The target is a RutC family protein from leotiomyceta.

Target sequence: MPALKKVEVITDGAPAPLPFYSQGVKVGDMVYVSGSLGIDPSTGKFVEGTVADRTTQILKNISNILEAAGTSLHNAVKLNVFLTDMENFSILNEAYEKFFTQGVRPIRTCVAVKQLPFGTDVEIEASAHL

Starting nanobody (both chains are numbered sequentially, with no antibody numbering scheme): QVKLEESGGGSVQAGGSLRLSCAASGHTSNALLSGWFRQVPGKEREGVARILKRNGIAWYADSVRDRFTISQDNAKNTVYLQMNSLKLEDTAIYYCTLQLLSTNPTEYFEEVWGQGTQVTVSS

Structure prediction before any mutation:
């Protein structure tokens, strides 16, 4: 039987990846999505507002990558959420919950970190099944 | 400073073809994505085609799918738009764009735009 191999997932509905990582990869029945930031892929700028606005954009970017892979956020298995300040936990959750309203919700880790790329305040990585 | 220079625009009869070129000058080693947009005066610009620098994967607007082809020659720092089976509604100013990884700490990429080249399709 052929060995499992990684298949790159890429869409113009999320910020273009740097040369040394992928937006997503498929392997077996799973899709893994790189940590995503609250960047509007059409402008290259972080969306203004609160952690909620950036979380909404992050989940849209992840959704577009998962859709390009042939799955969706409904099939998310695990999300890892990174904040720079846990005082934003409830604000994050207000935006987050709008994306997971049906079925079995994905498992989640949420932690605070010292810094995130570009000085932003929220980053999320995800995995999903096909 | 990166600059983009479009060429190849002009007038053509419906059903005809044109090839647009976009030559980049300056340091483009941090380029991520090239693209073409178009704008009819007084209307919002619309995306036409985009191409990923590292592997050439391309995306197209539905209105041009199967008629337009984006391609690149990285040795010449040039991106092309081959436009076939042109229609009256393809008349617009065409702009090329290049997304570069930003050095600004608040932005992921910067986008450089060319000056635009007019494409006019007549019956």
């Amino acid at each position: 039987m052929p060995a499992l191999k990684k298949v790159e997932v890429i869409t113009d509905g999320a910020p273009a990846p740097l040369p040394f990582y992928s937006q997503g990869v498929k392997v077996g029945d799973m899709v893994y999505v790189s940590g995503s930031l609250g960047i509007d892929p059409s402008t290259g700028k972080f969306v203004e507002g609160t952690v909620a606005d950036r979380t909404t954009q992050i989940l849209k970017n992840i959704s577009n990558i998962l859709e390009a892979a042939g799955t969706s956020l409904h099939n998310a298995v695990k999300l890892n959420v990174f904040l720079t300040d846990m005082e934003n936990f409830s604000i994050l959750n207000e935006a987050y919950e709008k994306f997971f309203t049906q079925g079995v919700r994905p498992i989640r880790t949420c932690v605070a970190v010292k810094q995130l790329p570009f000085g932003t305040d929220v980053e999320i990585e995800a995995s999903a099944h096909l | 400073q990166v600059k983009l220079e479009e060429s190849g625009g002009g007038s053509v009869q419906a059903g005809g073809s044109l090839r647009l070129s976009c030559a980049a000058s300056g340091h483009t080693s941090n380029a991520l994505l090239s693209g073409w947009f178009r704008q009819v005066p007084g209307k919002e610009r619309e995306g036409v085609a985009r191409i990923l620098k590292r592997n050439g994967i391309a995306w197209y607007a539905d209105s041009v799918r199967d008629r337009f082809t984006i391609s690149q020659d990285n040795a010449k720092n040039t991106v092309y738009l081959q436009m076939n089976s042109l229609k009256l509604e393809d008349t617009a100013i065409y702009y090329c764009t290049l997304q570069l990884l930003s050095t600004n700490p608040t932005e992921y990429f910067e986008e450089v735009w060319g000056q635009g080249t007019q494409v006019t399709v007549s019956s």

Every structure here is computed, and the effect of each swap is inferred from those predicted complexes, not measured.

The first design makes two swaps in the nanobody's CDR3, glutamate 107 to tyrosine and phenylalanine 109 to glutamine. Glu107 rests against target Lys45, and Phe109 covers Pro41, Thr43 and Gly44 in the same target loop. The predicted verdict on the pair is reduced binding. The model cannot place this nanobody with confidence, so there are no new contacts to read. Trading an aromatic ring for a flexible, polar amide may cost useful packing, but this design cannot separate the two swaps. The starting sequence remains the parent.

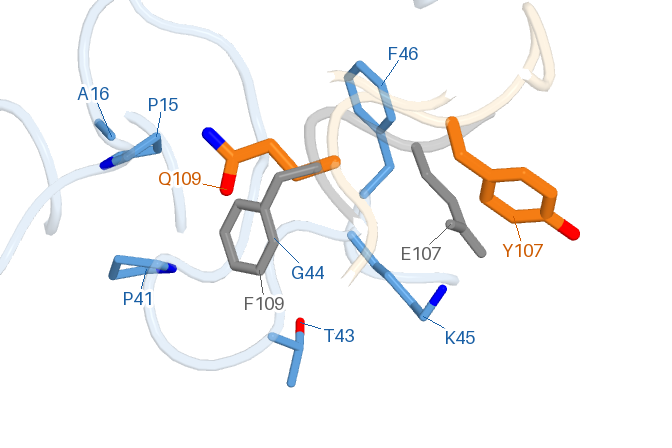
Glutamate 107 to tyrosine and phenylalanine 109 to glutamine near target Pro41, Thr43, Gly44 and Lys45, with old side chains in gray, new ones in orange and target residues in blue. In every panel, a dashed line is a polar contact in that particular model; only those that persist from model to model count as bonds in the text.

Next is glutamine 99 to arginine, in CDR3, where the glutamine just grazes target Pro41. Given this swap, the model would expect diminished binding. Again no reliable bound arrangement emerges. A longer, charged side chain may be hard to accommodate here, though so light an original contact explains little. The swap is dropped.

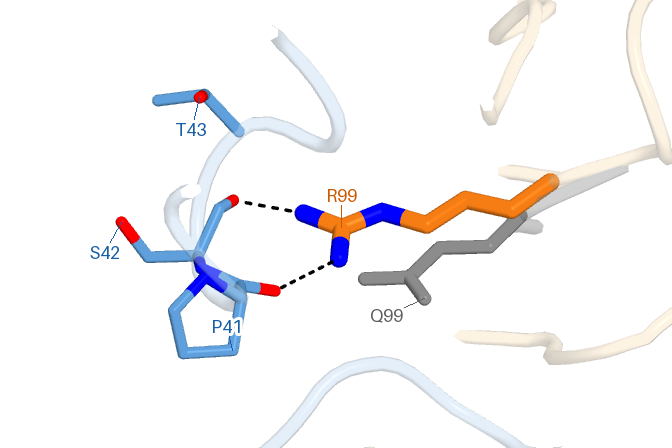
Glutamine 99 to arginine, with target Pro41, Ser42 and Thr43.

Threonine 106 to glycine removes a CDR3 side chain that only brushes target Phe46. Against the target, the swap is predicted to be strongly favorable. Gly106 forms a backbone-to-backbone hydrogen bond with Phe46, and the nanobody's Phe109 gains one with target Gly44. In CDR2, Arg54 now packs against target Pro19 and gives up its bond to the backbone of target Leu18. Glycine's small size and conformational freedom probably let CDR3 lie close enough to pair main chains with the target loop. This becomes the parent sequence.

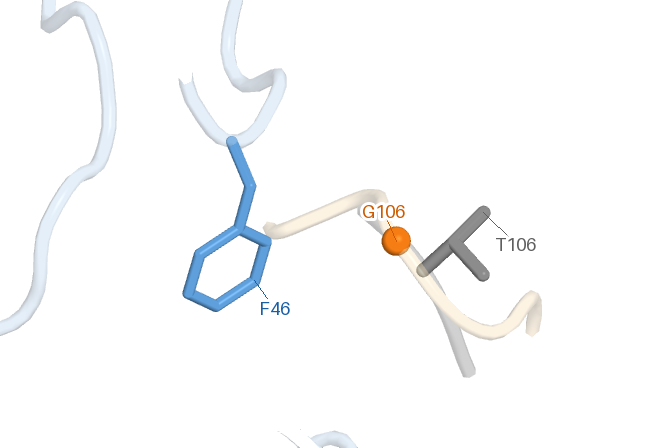
Threonine 106 to glycine, beside target Phe46.

Today's design is tryptophan 59 to asparagine, in CDR2, where the indole lies across target Ile10, Thr11 and Asp12. The predicted call is greatly reduced binding. The model finds no convincing placement for the complex. Asparagine is small and polar, and probably cannot replace the broad surface that tryptophan lays over this loop. Trp59 stays.

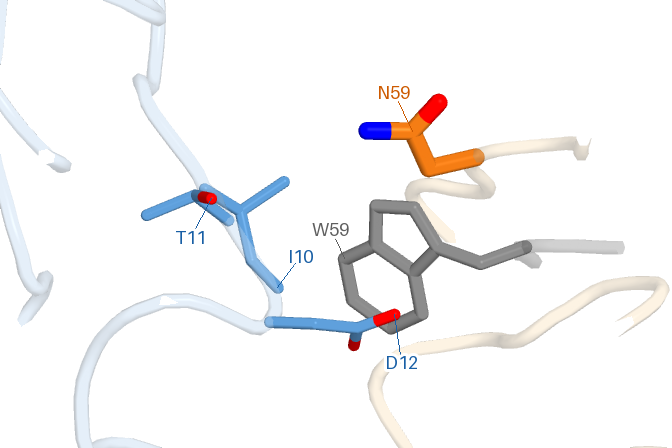
Tryptophan 59 to asparagine, with target Ile10, Thr11 and Asp12.

The next design pairs arginine 50 to lysine in CDR2 with tyrosine 108 to glutamine in CDR3. Arg50 has only a glancing contact with target Asp12. Tyr108 packs against target Pro15, Leu18, Ile39 and Phe118, hydrogen bonds to the backbone of Ala16, and pairs its own backbone with that of Gly44. The model's verdict on these swaps is reduced binding.

Lys50 forms a salt bridge with Asp12, while Gln108 keeps only the packing on Ile39 and Phe118. The nanobody's Leu32 and Arg54 rearrange along target Pro17 to Pro19, its Ile57 leaves target Ile10, and Gly106 loses its bond to Phe46. Removing the ring from a largely hydrophobic site is the likelier cost, although neither swap is tested alone. The parent sequence is unchanged.

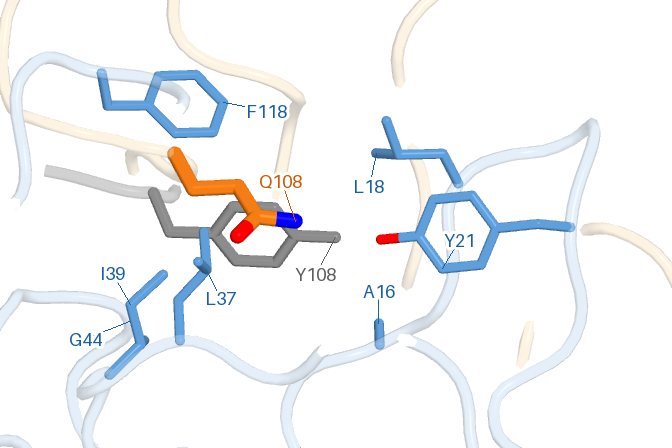
Tyrosine 108 to glutamine, among target Ala16, Leu18, Tyr21, Ile39, Gly44 and Phe118.

Tryptophan 59 to tyrosine returns to the CDR2 residue covering target Ile10, Thr11 and Asp12. With tyrosine there, the model expects diminished binding. Tyr59 touches the same target residues, so the identity of its neighbors does not account for the loss. Tyrosine does less harm than asparagine, which suggests that an aromatic face helps and the larger indole fits best. The parent sequence keeps tryptophan.

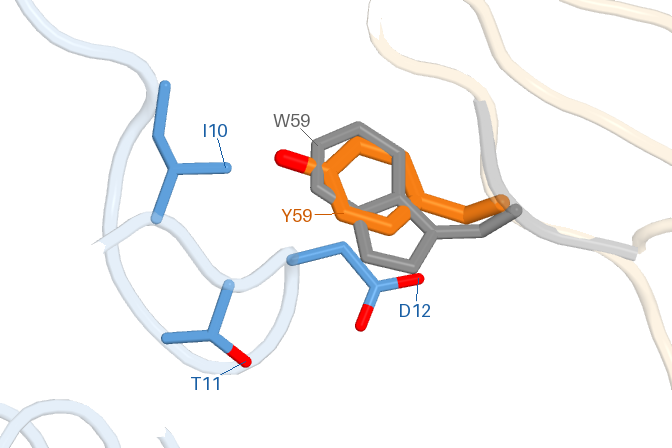
Tryptophan 59 to tyrosine, with target Ile10, Thr11 and Asp12.

Now arginine 50 to tyrosine goes in with tyrosine 108 to lysine. In the parent sequence, Arg50 skims target Asp12, and Tyr108 sits among target Pro15, Leu18, Ile39 and Phe118. The prediction for this pair against the target is strongly unfavorable. No trustworthy bound structure results. Lysine would bring a charge into a nonpolar site, and tyrosine at 50 removes a positive charge near an aspartate. Either could contribute, and neither is kept.

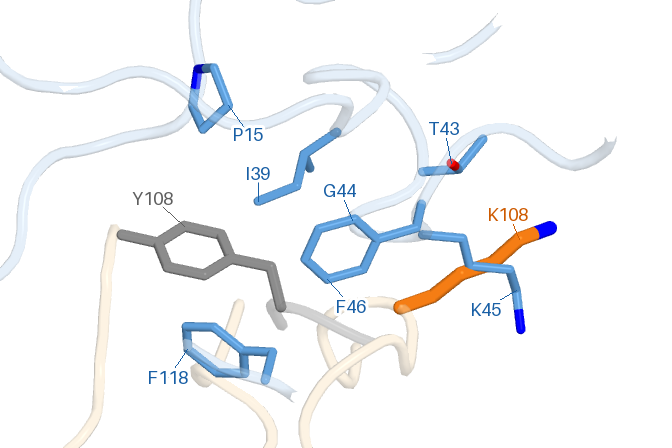
Tyrosine 108 to lysine, laid onto the earlier design's pose, with target Pro15, Ile39, Gly44 and Phe118.

Looking next at glutamate 111 to isoleucine, a CDR3 position with no consistent target contact. The predicted call is enhanced binding. Ile111 lightly touches target Ser42 and Thr43, which seems too little to explain the gain. Removing a charge at the rim of the interface may help, or the branched side chain may steady CDR3. The swap joins Gly106 in the parent sequence.

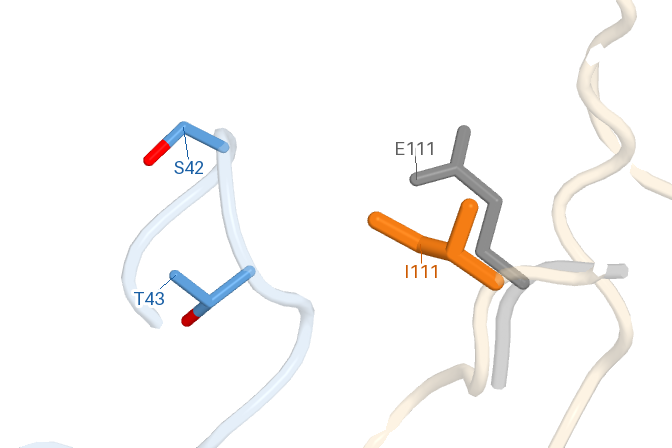
Glutamate 111 to isoleucine, near target Ser42 and Thr43.

Leucine 33 to alanine shortens a CDR1 residue that is only just in reach of target Ala16. The computed verdict is greatly reduced binding. Ala33 keeps that faint contact, and the changes appear elsewhere. The nanobody's Leu32 gains target Pro19, and its Arg50 bonds to the backbones of target Thr11 and Ala14. Meanwhile Ile57 leaves target Ile10, Phe109 leaves target Thr43, and the bond between Gly106 and target Phe46 disappears. The loss may reflect this shifted fit, as the contact at 33 itself offers no explanation. Leu33 is retained.

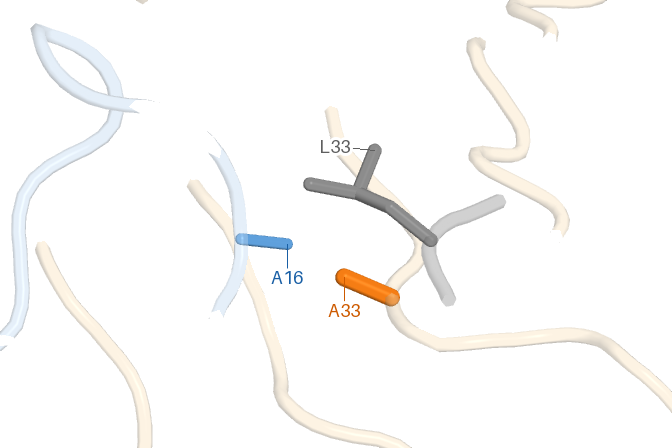
Leucine 33 to alanine, beside target Ala16.

The next design combines isoleucine 57 to alanine in CDR2 with glutamate 107 to tyrosine in CDR3. Ile57 packs against target Ile10, while Glu107 in this parent only skims target Gly44, Lys45, Phe46 and Phe118. Given both swaps, the model would expect improved binding.

Ala57 hardly reaches Ile10, Tyr107 packs against Lys45, and the nanobody's Arg54 loses a bond to the backbone of target Pro19. An aromatic ring can lie well along lysine's hydrocarbon stem, but neither swap can take the credit alone. Tyr107 also appeared in the first design, so that loss may have come from Gln109 or from the different parent. Both swaps enter the parent sequence.

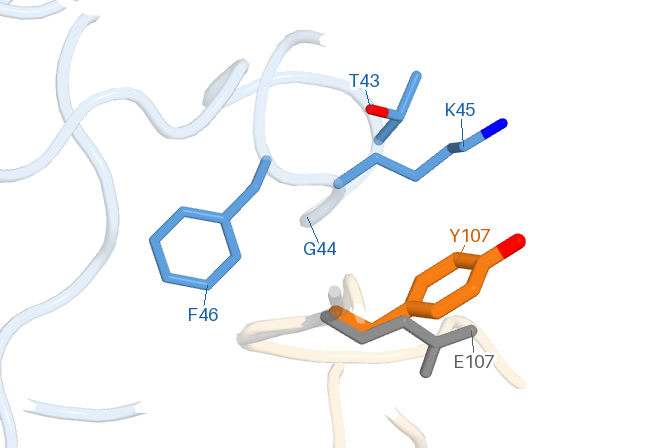
Glutamate 107 to tyrosine, with target Thr43, Gly44, Lys45 and Phe46.

Serine 34 to alanine removes a hydroxyl from a CDR1 residue that has no lasting contact with the target. Predicted effect on the target interaction: essentially none. Ala34 also stays clear of the interface, and the hydroxyl seems dispensable. The parent sequence keeps serine.

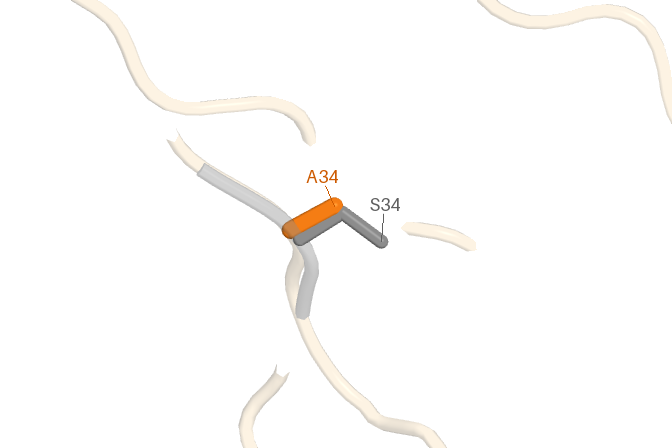
Serine 34 to alanine, with no target residue close enough to draw.

Today's pair is glycine 56 to aspartate in CDR2 and glutamate 110 to asparagine in CDR3. Neither original residue holds a contact with the target. The model's call is that they do next to nothing to binding. The replacements find no partners either, so moving a negative charge between these sites appears to matter little. Neither is carried forward.

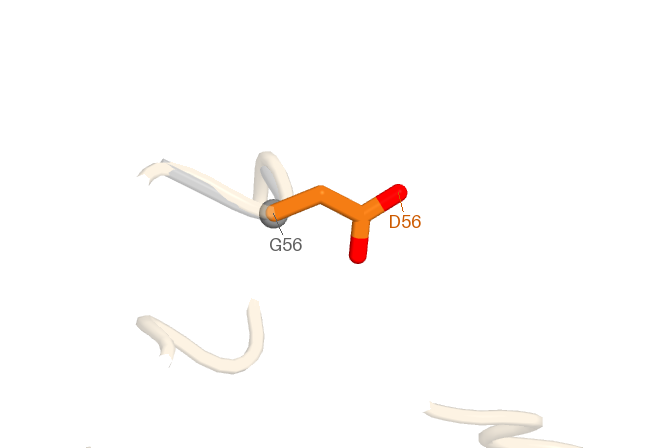
Glycine 56 to aspartate, with no target residue within drawing range.

Leucine 101 to tyrosine enlarges a CDR3 side chain that rests on target Leu18. The predicted verdict is sharply reduced binding. Tyr101 reaches both Leu18 and Pro19, and the nanobody's Leu32, Arg54 and Phe109 pick up contacts at target Pro15 or Pro19. However, Tyr108 loses its packing on Leu18 and its bond to the backbone of target Ala16, and Gly106 no longer bonds to target Phe46. The larger ring seems to crowd CDR3 out of its best position, trading central contacts for less useful ones. Leu101 stays.

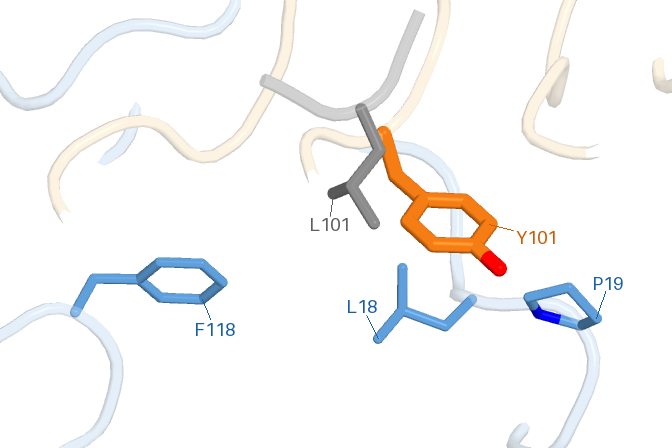
Leucine 101 to tyrosine, with target Leu18, Pro19 and Phe118.

Leucine 33 to alanine comes up again, now in the parent sequence carrying Ala57 and Tyr107. The CDR1 leucine still only brushes target Ala16. Given alanine here, the model would expect roughly unaltered binding. Ala33 keeps the light touch, and the nanobody's Leu52 gains packing on target Pro17. Its Arg54 and Tyr108 bond to the backbones of target Pro19 and Leu18, respectively. This time the Gly106 bond survives. The earlier large penalty therefore seems to depend on the surrounding sequence, or on variation between predictions. The swap is not adopted.

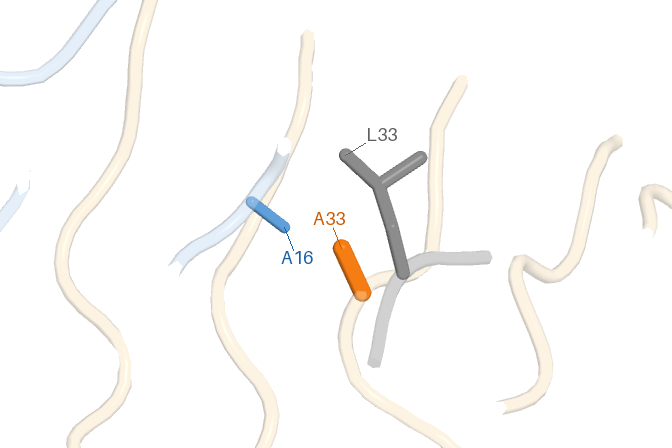
Leucine 33 to alanine in this parent sequence, beside target Ala16.

Threonine 103 to serine trims a methyl group from a CDR3 residue that does not regularly meet the target. Against the target, the prediction is no appreciable effect. Ser103 makes no stable contact either, as might be expected of a conservative swap outside the binding surface. Thr103 remains.

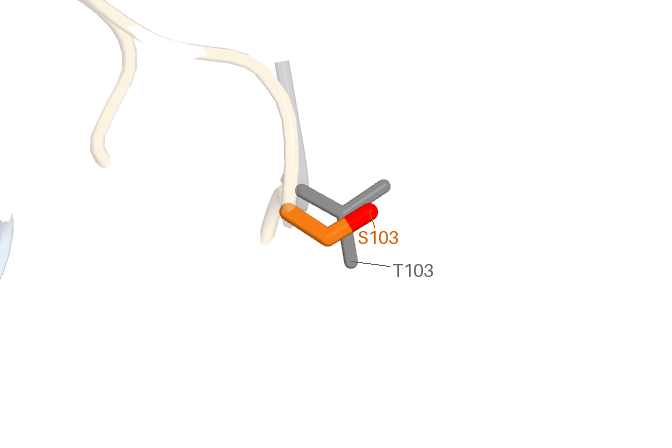
Threonine 103 to serine, with no target residue near enough to show.

Looking now at glycine 56 to aspartate on its own, at a CDR2 position with no persistent target partner. The predicted call is about the same binding. Asp56 stays off the target, in agreement with its showing alongside Asn110, so the position appears tolerant of this charge. The parent sequence stands.

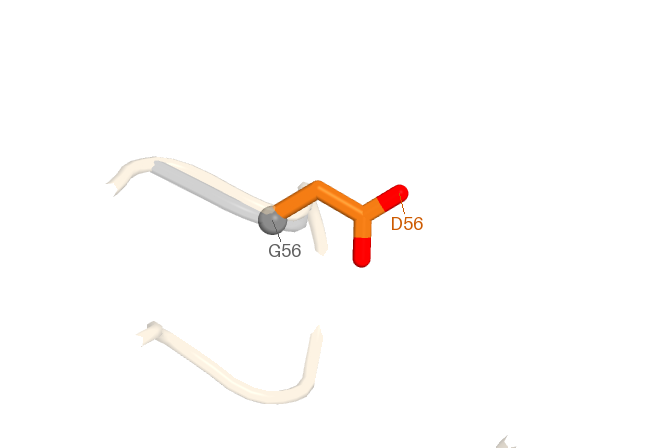
Glycine 56 to aspartate as a single swap, with no target residue close enough to draw.

The best design overall carries threonine 106 to glycine, glutamate 111 to isoleucine, isoleucine 57 to alanine and glutamate 107 to tyrosine. It is predicted to bind far better than the starting nanobody, and the model is confident in its interface.

Its sequence: QVKLEESGGGSVQAGGSLRLSCAASGHTSNALLSGWFRQVPGKEREGVARILKRNGAAWYADSVRDRFTISQDNAKNTVYLQMNSLKLEDTAIYYCTLQLLSTNPGYYFEIVWGQGTQVTVSS

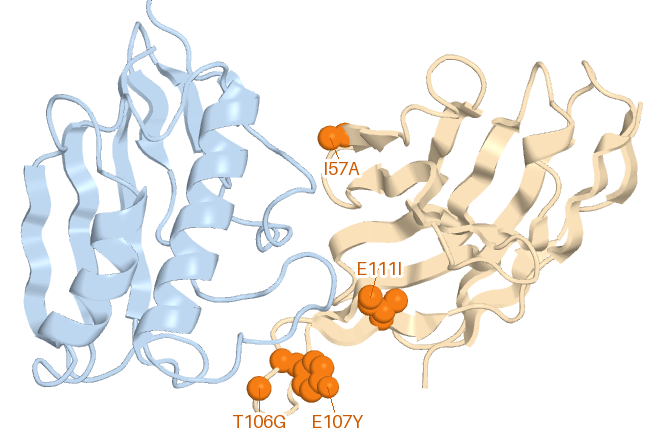
The whole final complex, with the target in pale blue, the nanobody in pale orange and the side chains that differ from the start as orange spheres.

The predictions favor a binder that lies closely along this target's loops. In CDR3, that means glycine at 106, whose backbone pairs with target Phe46, while the backbones of Tyr108 and Phe109 pair with target Gly44. Tyrosine at 108 suits the hydrophobic site formed by target Pro15, Leu18, Ile39 and Phe118, and phenylalanine at 109 covers target Pro41 and Thr43. Leucine is preferred at 101, against target Leu18, and isoleucine over glutamate at 111. Tyr107, against target Lys45, is favored in company with Ala57.

In CDR2, the predictions favor tryptophan at 59 over target Ile10 to Asp12, with Leu52 also on Ile10. Polar partners meet the nearby target acids: Arg50 forms a salt bridge with Asp12, and Arg54 and Asn55 engage Glu8 on its strand. Arg54 also reaches target Pro19 and the Tyr21 backbone, and CDR1's Leu32 rests on target Ala16. These supporting contacts are modelled but never tested by a single swap.

The predictions argue against a smaller residue at 59, tyrosine at 101 and arginine at 99. Polar or charged replacements for the rings at 108 and 109 also look unfavorable, though that evidence comes only from paired swaps. Alanine at 33 is a risk with no predicted reward, and the swaps tried at 34, 56, 103 and 110 offer little. Added contacts do not seem to pay when they come at the expense of CDR3's fit against the target backbone.